Design review: a minibinder against ribosomal protein S17

A tyrosine stands out from a strand of 30S ribosomal protein S17 from Candidatus Micrarchaeota, amid hydrophobic side chains fringed with lysines and arginines. A helical minibinder of 79 residues is modelled across this surface. All structures and binding outcomes here are computed, drawn from a model's assessment of the interface rather than from measurement.

Target sequence: MINLECNDPKCPIHGNLKTRGAEFEGIVVSTKAAKTAIIKREYTIFLHKYERSLRKTSKIHAYSPECMNIKTGDKVLIAGCRKVSKTKAFVVMKKVSGD

Starting binder: GHHSERERRVRRRFRELRRELRRLYRRYLREHRGEAWAQAMFEMIYRRHLDMMAELDDPDMMDEVMAHARREMAAVAAQ

Predicted structure:
Amino acid sequence: MINLECNDPKCPIHGNLKTRGAEFEGIVVSTKAAKTAIIKREYTIFLHKYERSLRKTSKIHAYSPECMNIKTGDKVLIAGCRKVSKTKAFVVMKKVSGD
Amino acid sequence: GHHSERERRVRRRFRELRRELRRLYRRYLREHRGEAWAQAMFEMIYRRHLDMMAELDDPDMMDEVMAHARREMAAVAAQ
Repeated sequence: MINLECNDPKCPIHGNLKTRGAEFEGIVVSTKAAKTAIIKREYTIFLHKYERSLRKTSKIHAYSPECMNIKTGDKVLIAGCRKVSKTKAFVVMKKVSGD
Repeated sequence: GHHSERERRVRRRFRELRRELRRLYRRYLREHRGEAWAQAMFEMIYRRHLDMMAELDDPDMMDEVMAHARREMAAVAAQ
């Protein structure tokens, strides 16, 4: 397999897209749309006064450069960026799990 | 009856906190125009905490969830 060259100007690694804010992790739940990943992020809130945890999930639409080669089930690192589409203000930085 | 009064108190507190959370969320959106990623974060925090409060039947726990929402939105704003 020959390595693919990335010429995507919106790739945060190989192009010019600037990232903003804290990076965070999530699990890819869909890659059906071109250059788009839908990411599930689980949140837990611990209520110290009551020693109780509340859990919720959220879905994030992120721009995914083709060079990232992500699939459903992958754990990825995501960062904020400029609005790249109506629903996308985040970009996939890299795969995290799988060593 | 007794159960009816408790249920009324819980619903009233939820409506008050929902209104307060929406007001907070709208303020952060206004203060961060042009920062699409931050606005997306505020929306996720808003929706998440609203859903959590809606599932609770204890006004004091709702207050704790609201306090958490205030801290998380402030943390996003500070970057």

At the start, the binder's second helix runs from target Arg20 and Phe90 past Tyr43 and Lys56 to Ile45 and Leu54, while its third helix meets target Ile45, Leu47 and Tyr50. Each trial mutates the best design so far, called the template, and is compared with it.

Trial 1 is H49S, after which the binder is predicted to bind far more loosely. Binder His49, in the second helix, rests against target Ile45, and with serine there the model cannot place the binder reliably. Lost cover over that isoleucine may matter in this template, but there is no dependable structure to confirm it.

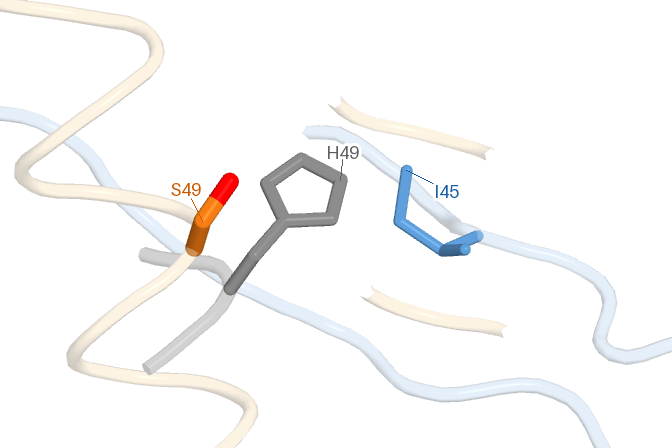
H49S beside target Ile45, with the old side chain in gray, the new one in orange and the target in blue. Dashes in these pictures mark polar contacts in a single prediction; the text counts only contacts that most of the models share.

In trial 2, the E55W form is predicted to perform worse than the template. Binder Glu55, in the second helix, forms a salt bridge with target Lys56, whereas tryptophan finds no lasting partner. Binder Asp51 takes up a bridge to Lys56 and binder Glu64 reaches target Lys49, but these apparently do not make up for the original pairing.

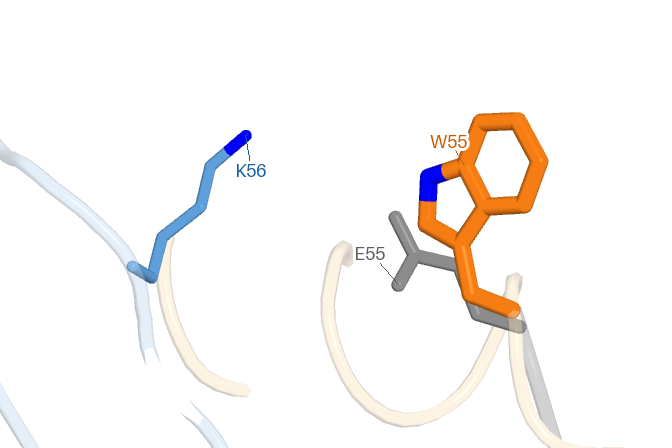
E55W with target Lys56.

Trial 3, M44R/M52L, is a large predicted loss for binding. Both methionines belong to the second helix: Met44 lies against target Ser58, Ile60 and Phe90, and Met52 against target Ile45, Leu54, Arg55 and Lys56. The variant has no trustworthy bound arrangement. A charge in a mostly hydrophobic patch or a shorter, branched side chain could each be responsible, and the trial does not separate them.

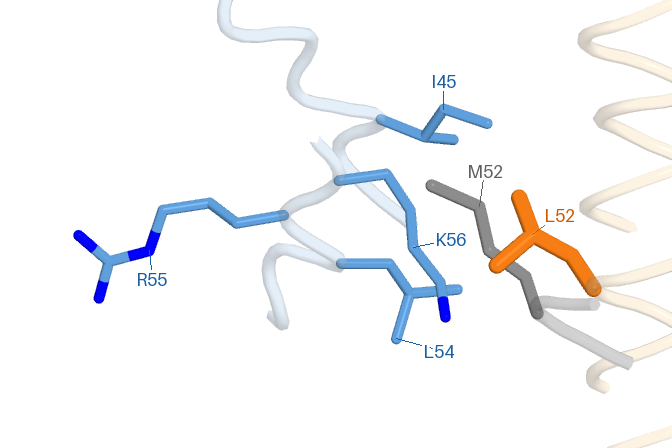
M52L with target Ile45, Leu54, Arg55 and Lys56.

Adding H49W in trial 4 is expected to make binding weaker. Where histidine touches only target Ile45, tryptophan also reaches Tyr43 and Lys56. Binder Arg48 gains a hydrogen bond to target Tyr43, while binder Met44 leaves target Ser58. The larger ring may shift how the helix sits, so wider contact need not mean a better fit.

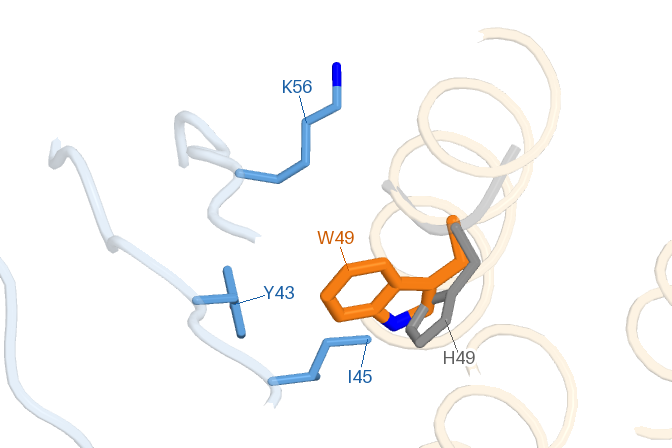
H49W with target Tyr43, Ile45 and Lys56.

Trial 5 assesses H68L, and the variant is expected to bind about as strongly as the template. Leucine at this third-helix position meets target Ile45 as histidine does, and binder Trp37 picks up target Ala89. Either side chain seems to provide adequate cover, and the starting design remains the template.

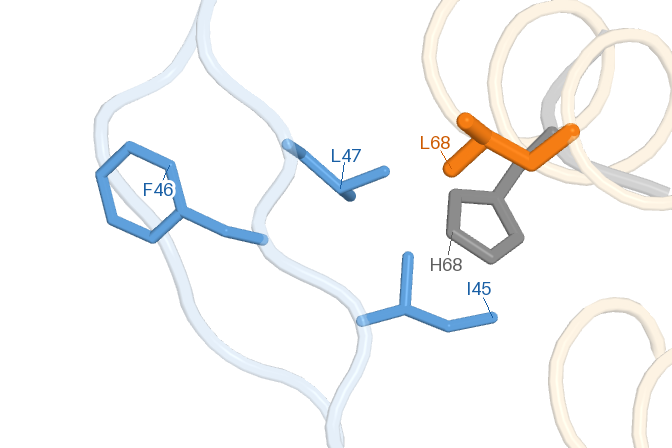
H68L with target Ile45, Phe46 and Leu47.

After A40E/R48A in trial 6, the binder is predicted to bind tighter. Both positions are in the second helix. Glu40 keeps alanine's contact with target Phe90, and Ala48 stays against target Tyr43 while giving up arginine's contact with target Lys56. The binder's own Ile45 now meets Tyr43, its Asp58 hydrogen-bonds to target Tyr50 and its Asp60 pairs with target Lys49, though its Met44 leaves Phe90. A less positive binder plausibly suits this basic surface, but neither mutation can be credited alone. Both enter the template.

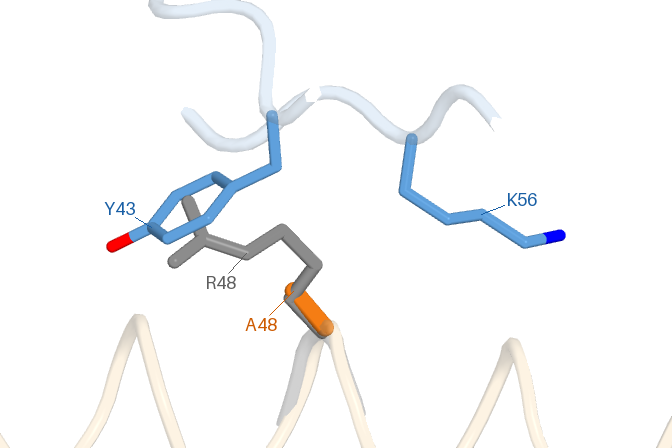
R48A with target Tyr43 and Lys56.

In trial 7, the D51S form is modelled on a par with the template. Binder Asp51, in the second helix, lies along target Lys56, and serine keeps that contact and adds a hydrogen bond. The new bond may simply offset the loss of a negative charge near the lysine. Asp51 stays.

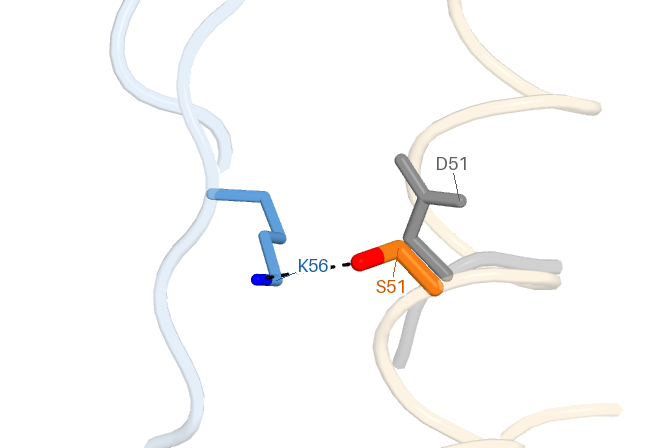
D51S with target Lys56.

Trial 8, D60I, is a predicted loss for binding. Binder Asp60, early in the third helix, makes a salt bridge with target Lys49. Isoleucine still touches the lysine but cannot balance its charge, which is the likely cost. Binder Met52 also loses contact with target Arg55.

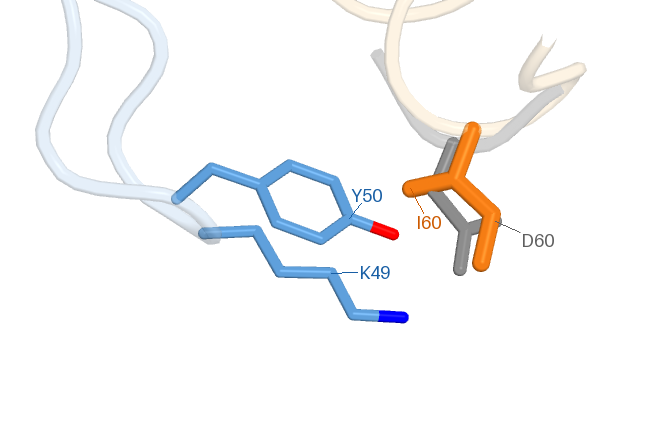
D60I with target Lys49 and Tyr50.

Adding E64W in trial 9 is expected to leave binding essentially no different. Binder Glu64, in the third helix, leans on target Leu47, and tryptophan extends that contact to target Ile45. Meanwhile binder Ile45 parts from target Tyr43, so one hydrophobic contact may be traded for another. The mutation is not kept.

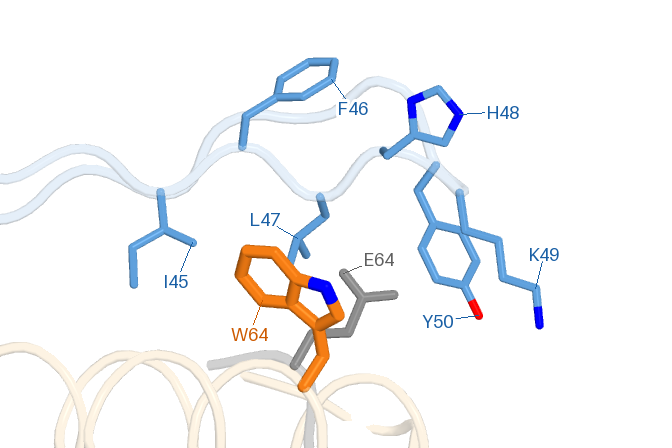
E64W with the target stretch from Ile45 to Tyr50.

Trial 10 assesses V65E, and the variant is expected to bind far less strongly than the template. Binder Val65, in the third helix, sits against target Ile45, and with glutamate the model settles on no convincing complex. The probable cause is a charge forced among target Ile45, Leu47 and Leu54, whose side chains offer it no polar partner.

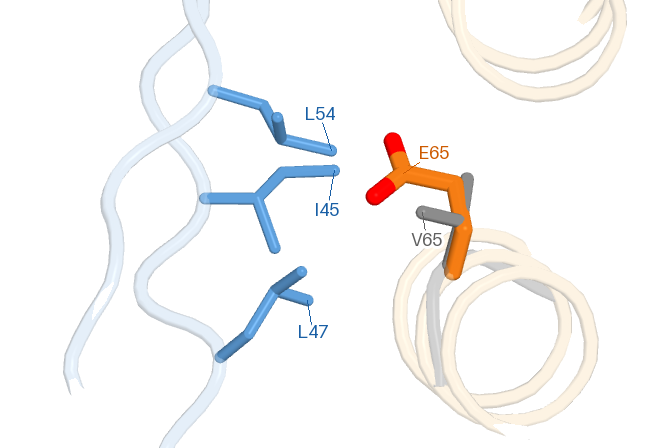
V65E, laid onto the template's pose, with target Ile45, Leu47 and Leu54.

After A36D in trial 11, the binder is predicted to bind more loosely. Binder Ala36, in the second helix, touches target Lys83, and aspartate does so too without forming a salt bridge. Farther along, binder Asp58 and Asp60 lose their links to target Tyr50 and Lys49, which suggests a small shift of the whole binder. Placing an acid beside a lysine does not guarantee that they pair.

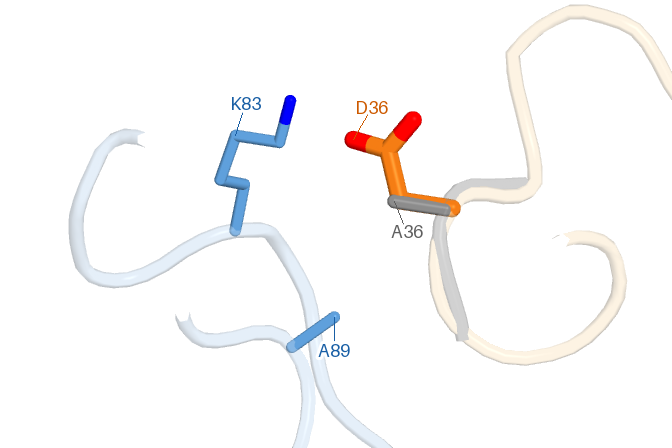
A36D with target Lys83 and Ala89.

Trial 12 is H49S again, now on the A40E/R48A template, and this form is predicted to perform better. Serine gives up histidine's contact with target Ile45 and only grazes target Tyr43, but binder His68 now lies against that tyrosine and hydrogen-bonds to it. The gain comes despite binder Ala36, Asp58 and Asp60 losing target Lys83, Tyr50 and Lys49, respectively. Perhaps, with the neighbouring Arg48 already trimmed, a small residue lets the third helix close on Tyr43. The mutation that costs so much in trial 1 is carried forward here.

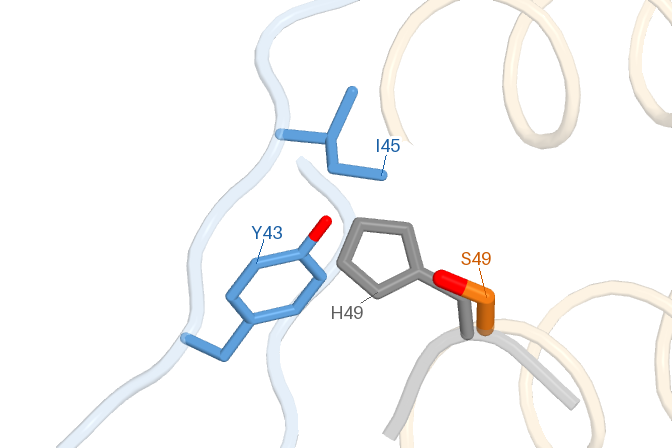
H49S with target Tyr43 and Ile45.

Trial 13, E40L/M52F, is a computed loss for binding. Binder Leu40 still meets target Phe90, and binder Phe52 has the same target neighbours as methionine: Tyr43, Ile45, Leu54, Arg55 and Lys56. Only binder Met61's contact with target Arg52 disappears, so the contacts explain little. The lost negative charge, the rigid ring or both could be at fault.

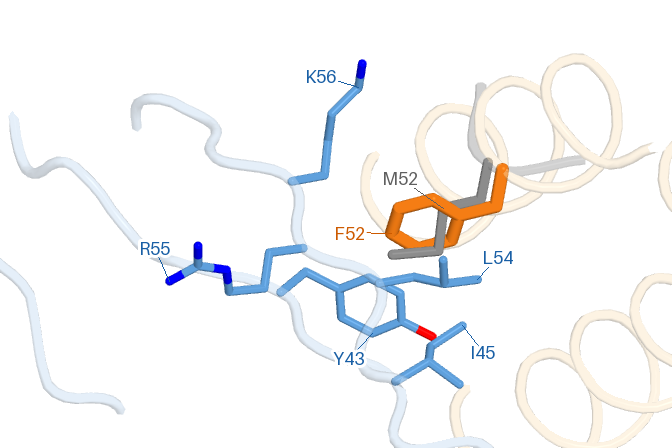
M52F with target Tyr43, Ile45, Leu54, Arg55 and Lys56.

Adding Q39S in trial 14 is expected to make no real difference to binding. Neither glutamine nor serine at this second-helix position holds a contact with the target, which fits the result. Binder Ala36 regains target Lys83 to no evident benefit, and the template keeps Gln39.

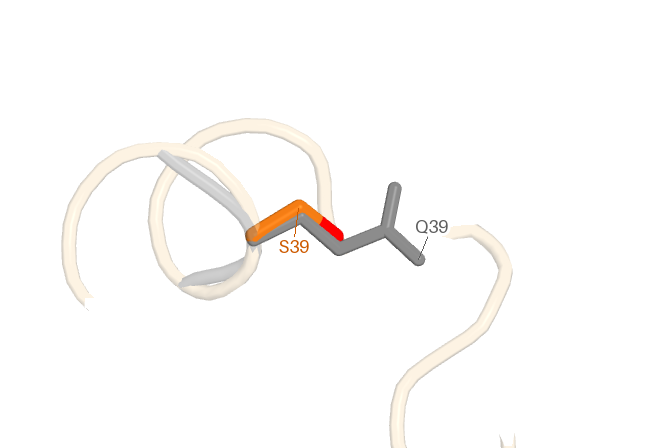
Q39S, with no target residue close enough to be drawn.

Trial 15 assesses A48D, and the variant is predicted to bind much less strongly than the template. Binder Ala48 by now fits against target Tyr43 and Lys56. Aspartate keeps Lys56 and hydrogen-bonds to target Ser58, but leaves the tyrosine. Binder Glu55 also loses its salt bridge, binder Met52 loses target Arg55, and binder Val65 loses target Ile45. New contacts with target Arg41, Tyr50 and Lys83 do not compensate. The carboxylate may disturb the packing at Tyr43 and compete with Glu55 for the lysine.

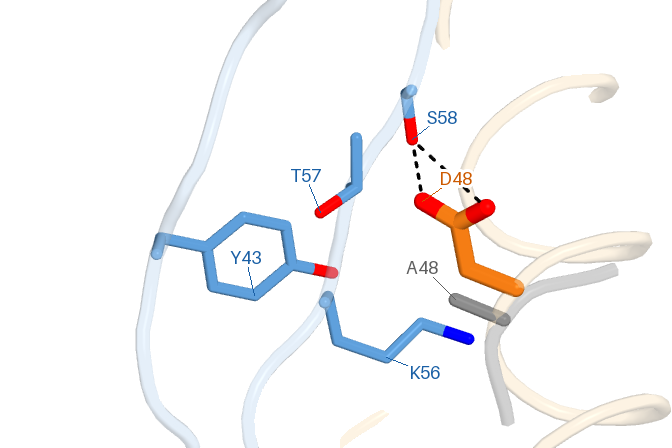
A48D with target Tyr43, Lys56, Thr57 and Ser58.

After S49Q in trial 16, the binder is expected to bind far more loosely. Glutamine swaps serine's glancing contact with target Tyr43 for an equally faint one with target Ile45. Binder Ala48 leaves target Lys56, and binder Trp37 lifts away from target Ala89 and Phe90. In this template, a longer side chain at position 49 seems to unseat the second helix.

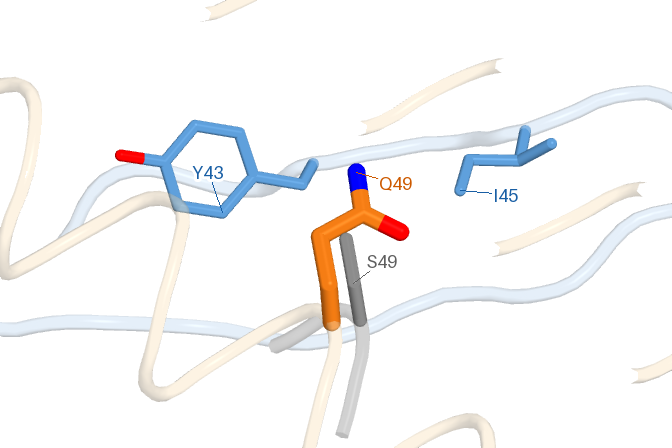
S49Q with target Tyr43 and Ile45.

In trial 17, the E72A form is predicted to perform better than the template. Glutamate and alanine at this third-helix position both touch target Tyr43, and the only other change is that binder Met41 leaves target Phe24. The contacts do not account for the gain, though a methyl group may sit beside the aromatic ring more easily than a long, charged side chain. E72A is kept.

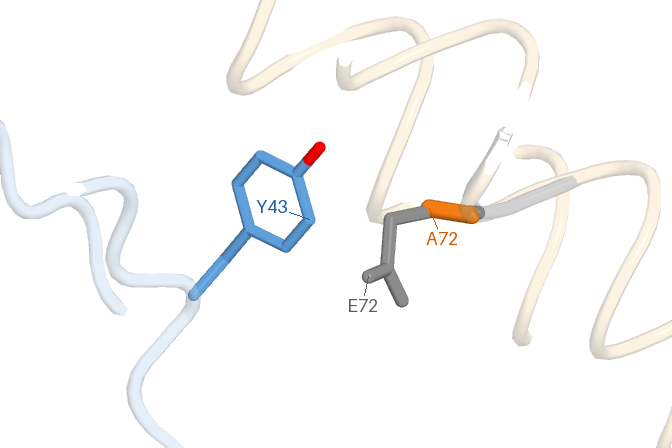
E72A with target Tyr43.

The best design overall is A40E/R48A/H49S/E72A, which has a confidently modelled interface and is predicted to bind far better than the start.

Final binder: GHHSERERRVRRRFRELRRELRRLYRRYLREHRGEAWAQEMFEMIYRASLDMMAELDDPDMMDEVMAHARRAMAAVAAQ

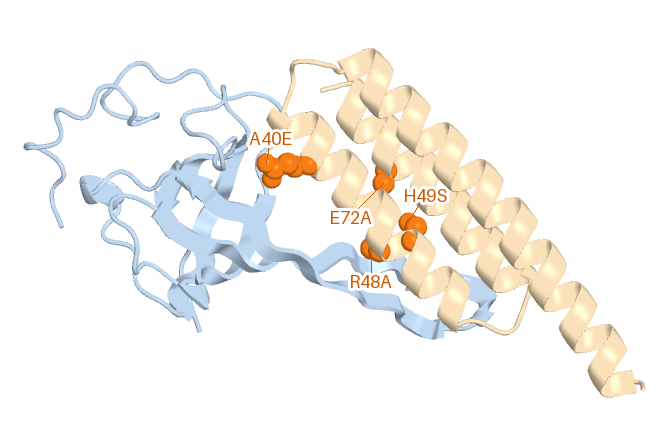
The whole final complex, with the target in pale blue, the binder in pale orange and the side chains that differ from the start as orange spheres.

The predictions favor close, mostly nonpolar packing around target Tyr43 and Ile45. Binder Met44, Ile45, Ala48, Met52 and Ala72 surround the tyrosine, while binder Met52, Val65 and His68 cover the isoleucine. Small side chains are favored at binder positions 48 and 72, and serine at 49 only once A40E/R48A is present. At one end, binder Trp37 spreads over target Arg20, Gly21, Gly80, Ala89 and Phe90, with binder Glu40 and Met41 also on Phe90. At the other, binder Met61 meets target Leu47 and Tyr50. Trp37, Met41 and Met61 are never mutated, so their importance is inferred from structure alone. Among polar contacts, the predictions favor keeping binder Glu55 paired with target Lys56.

They disfavor acids at binder positions 36, 48 and 65, tryptophan or glutamine at 49, and hydrophobic replacements for acids engaged in salt bridges. Both double mutations that replace Met52 fare worse, making methionine the cautious choice there. The mutations tried at 39, 51, 64 and 68 are tolerated without predicted gain. Added contacts alone are a poor guide on this surface, and a rejected mutation can merit another trial once its neighbours change.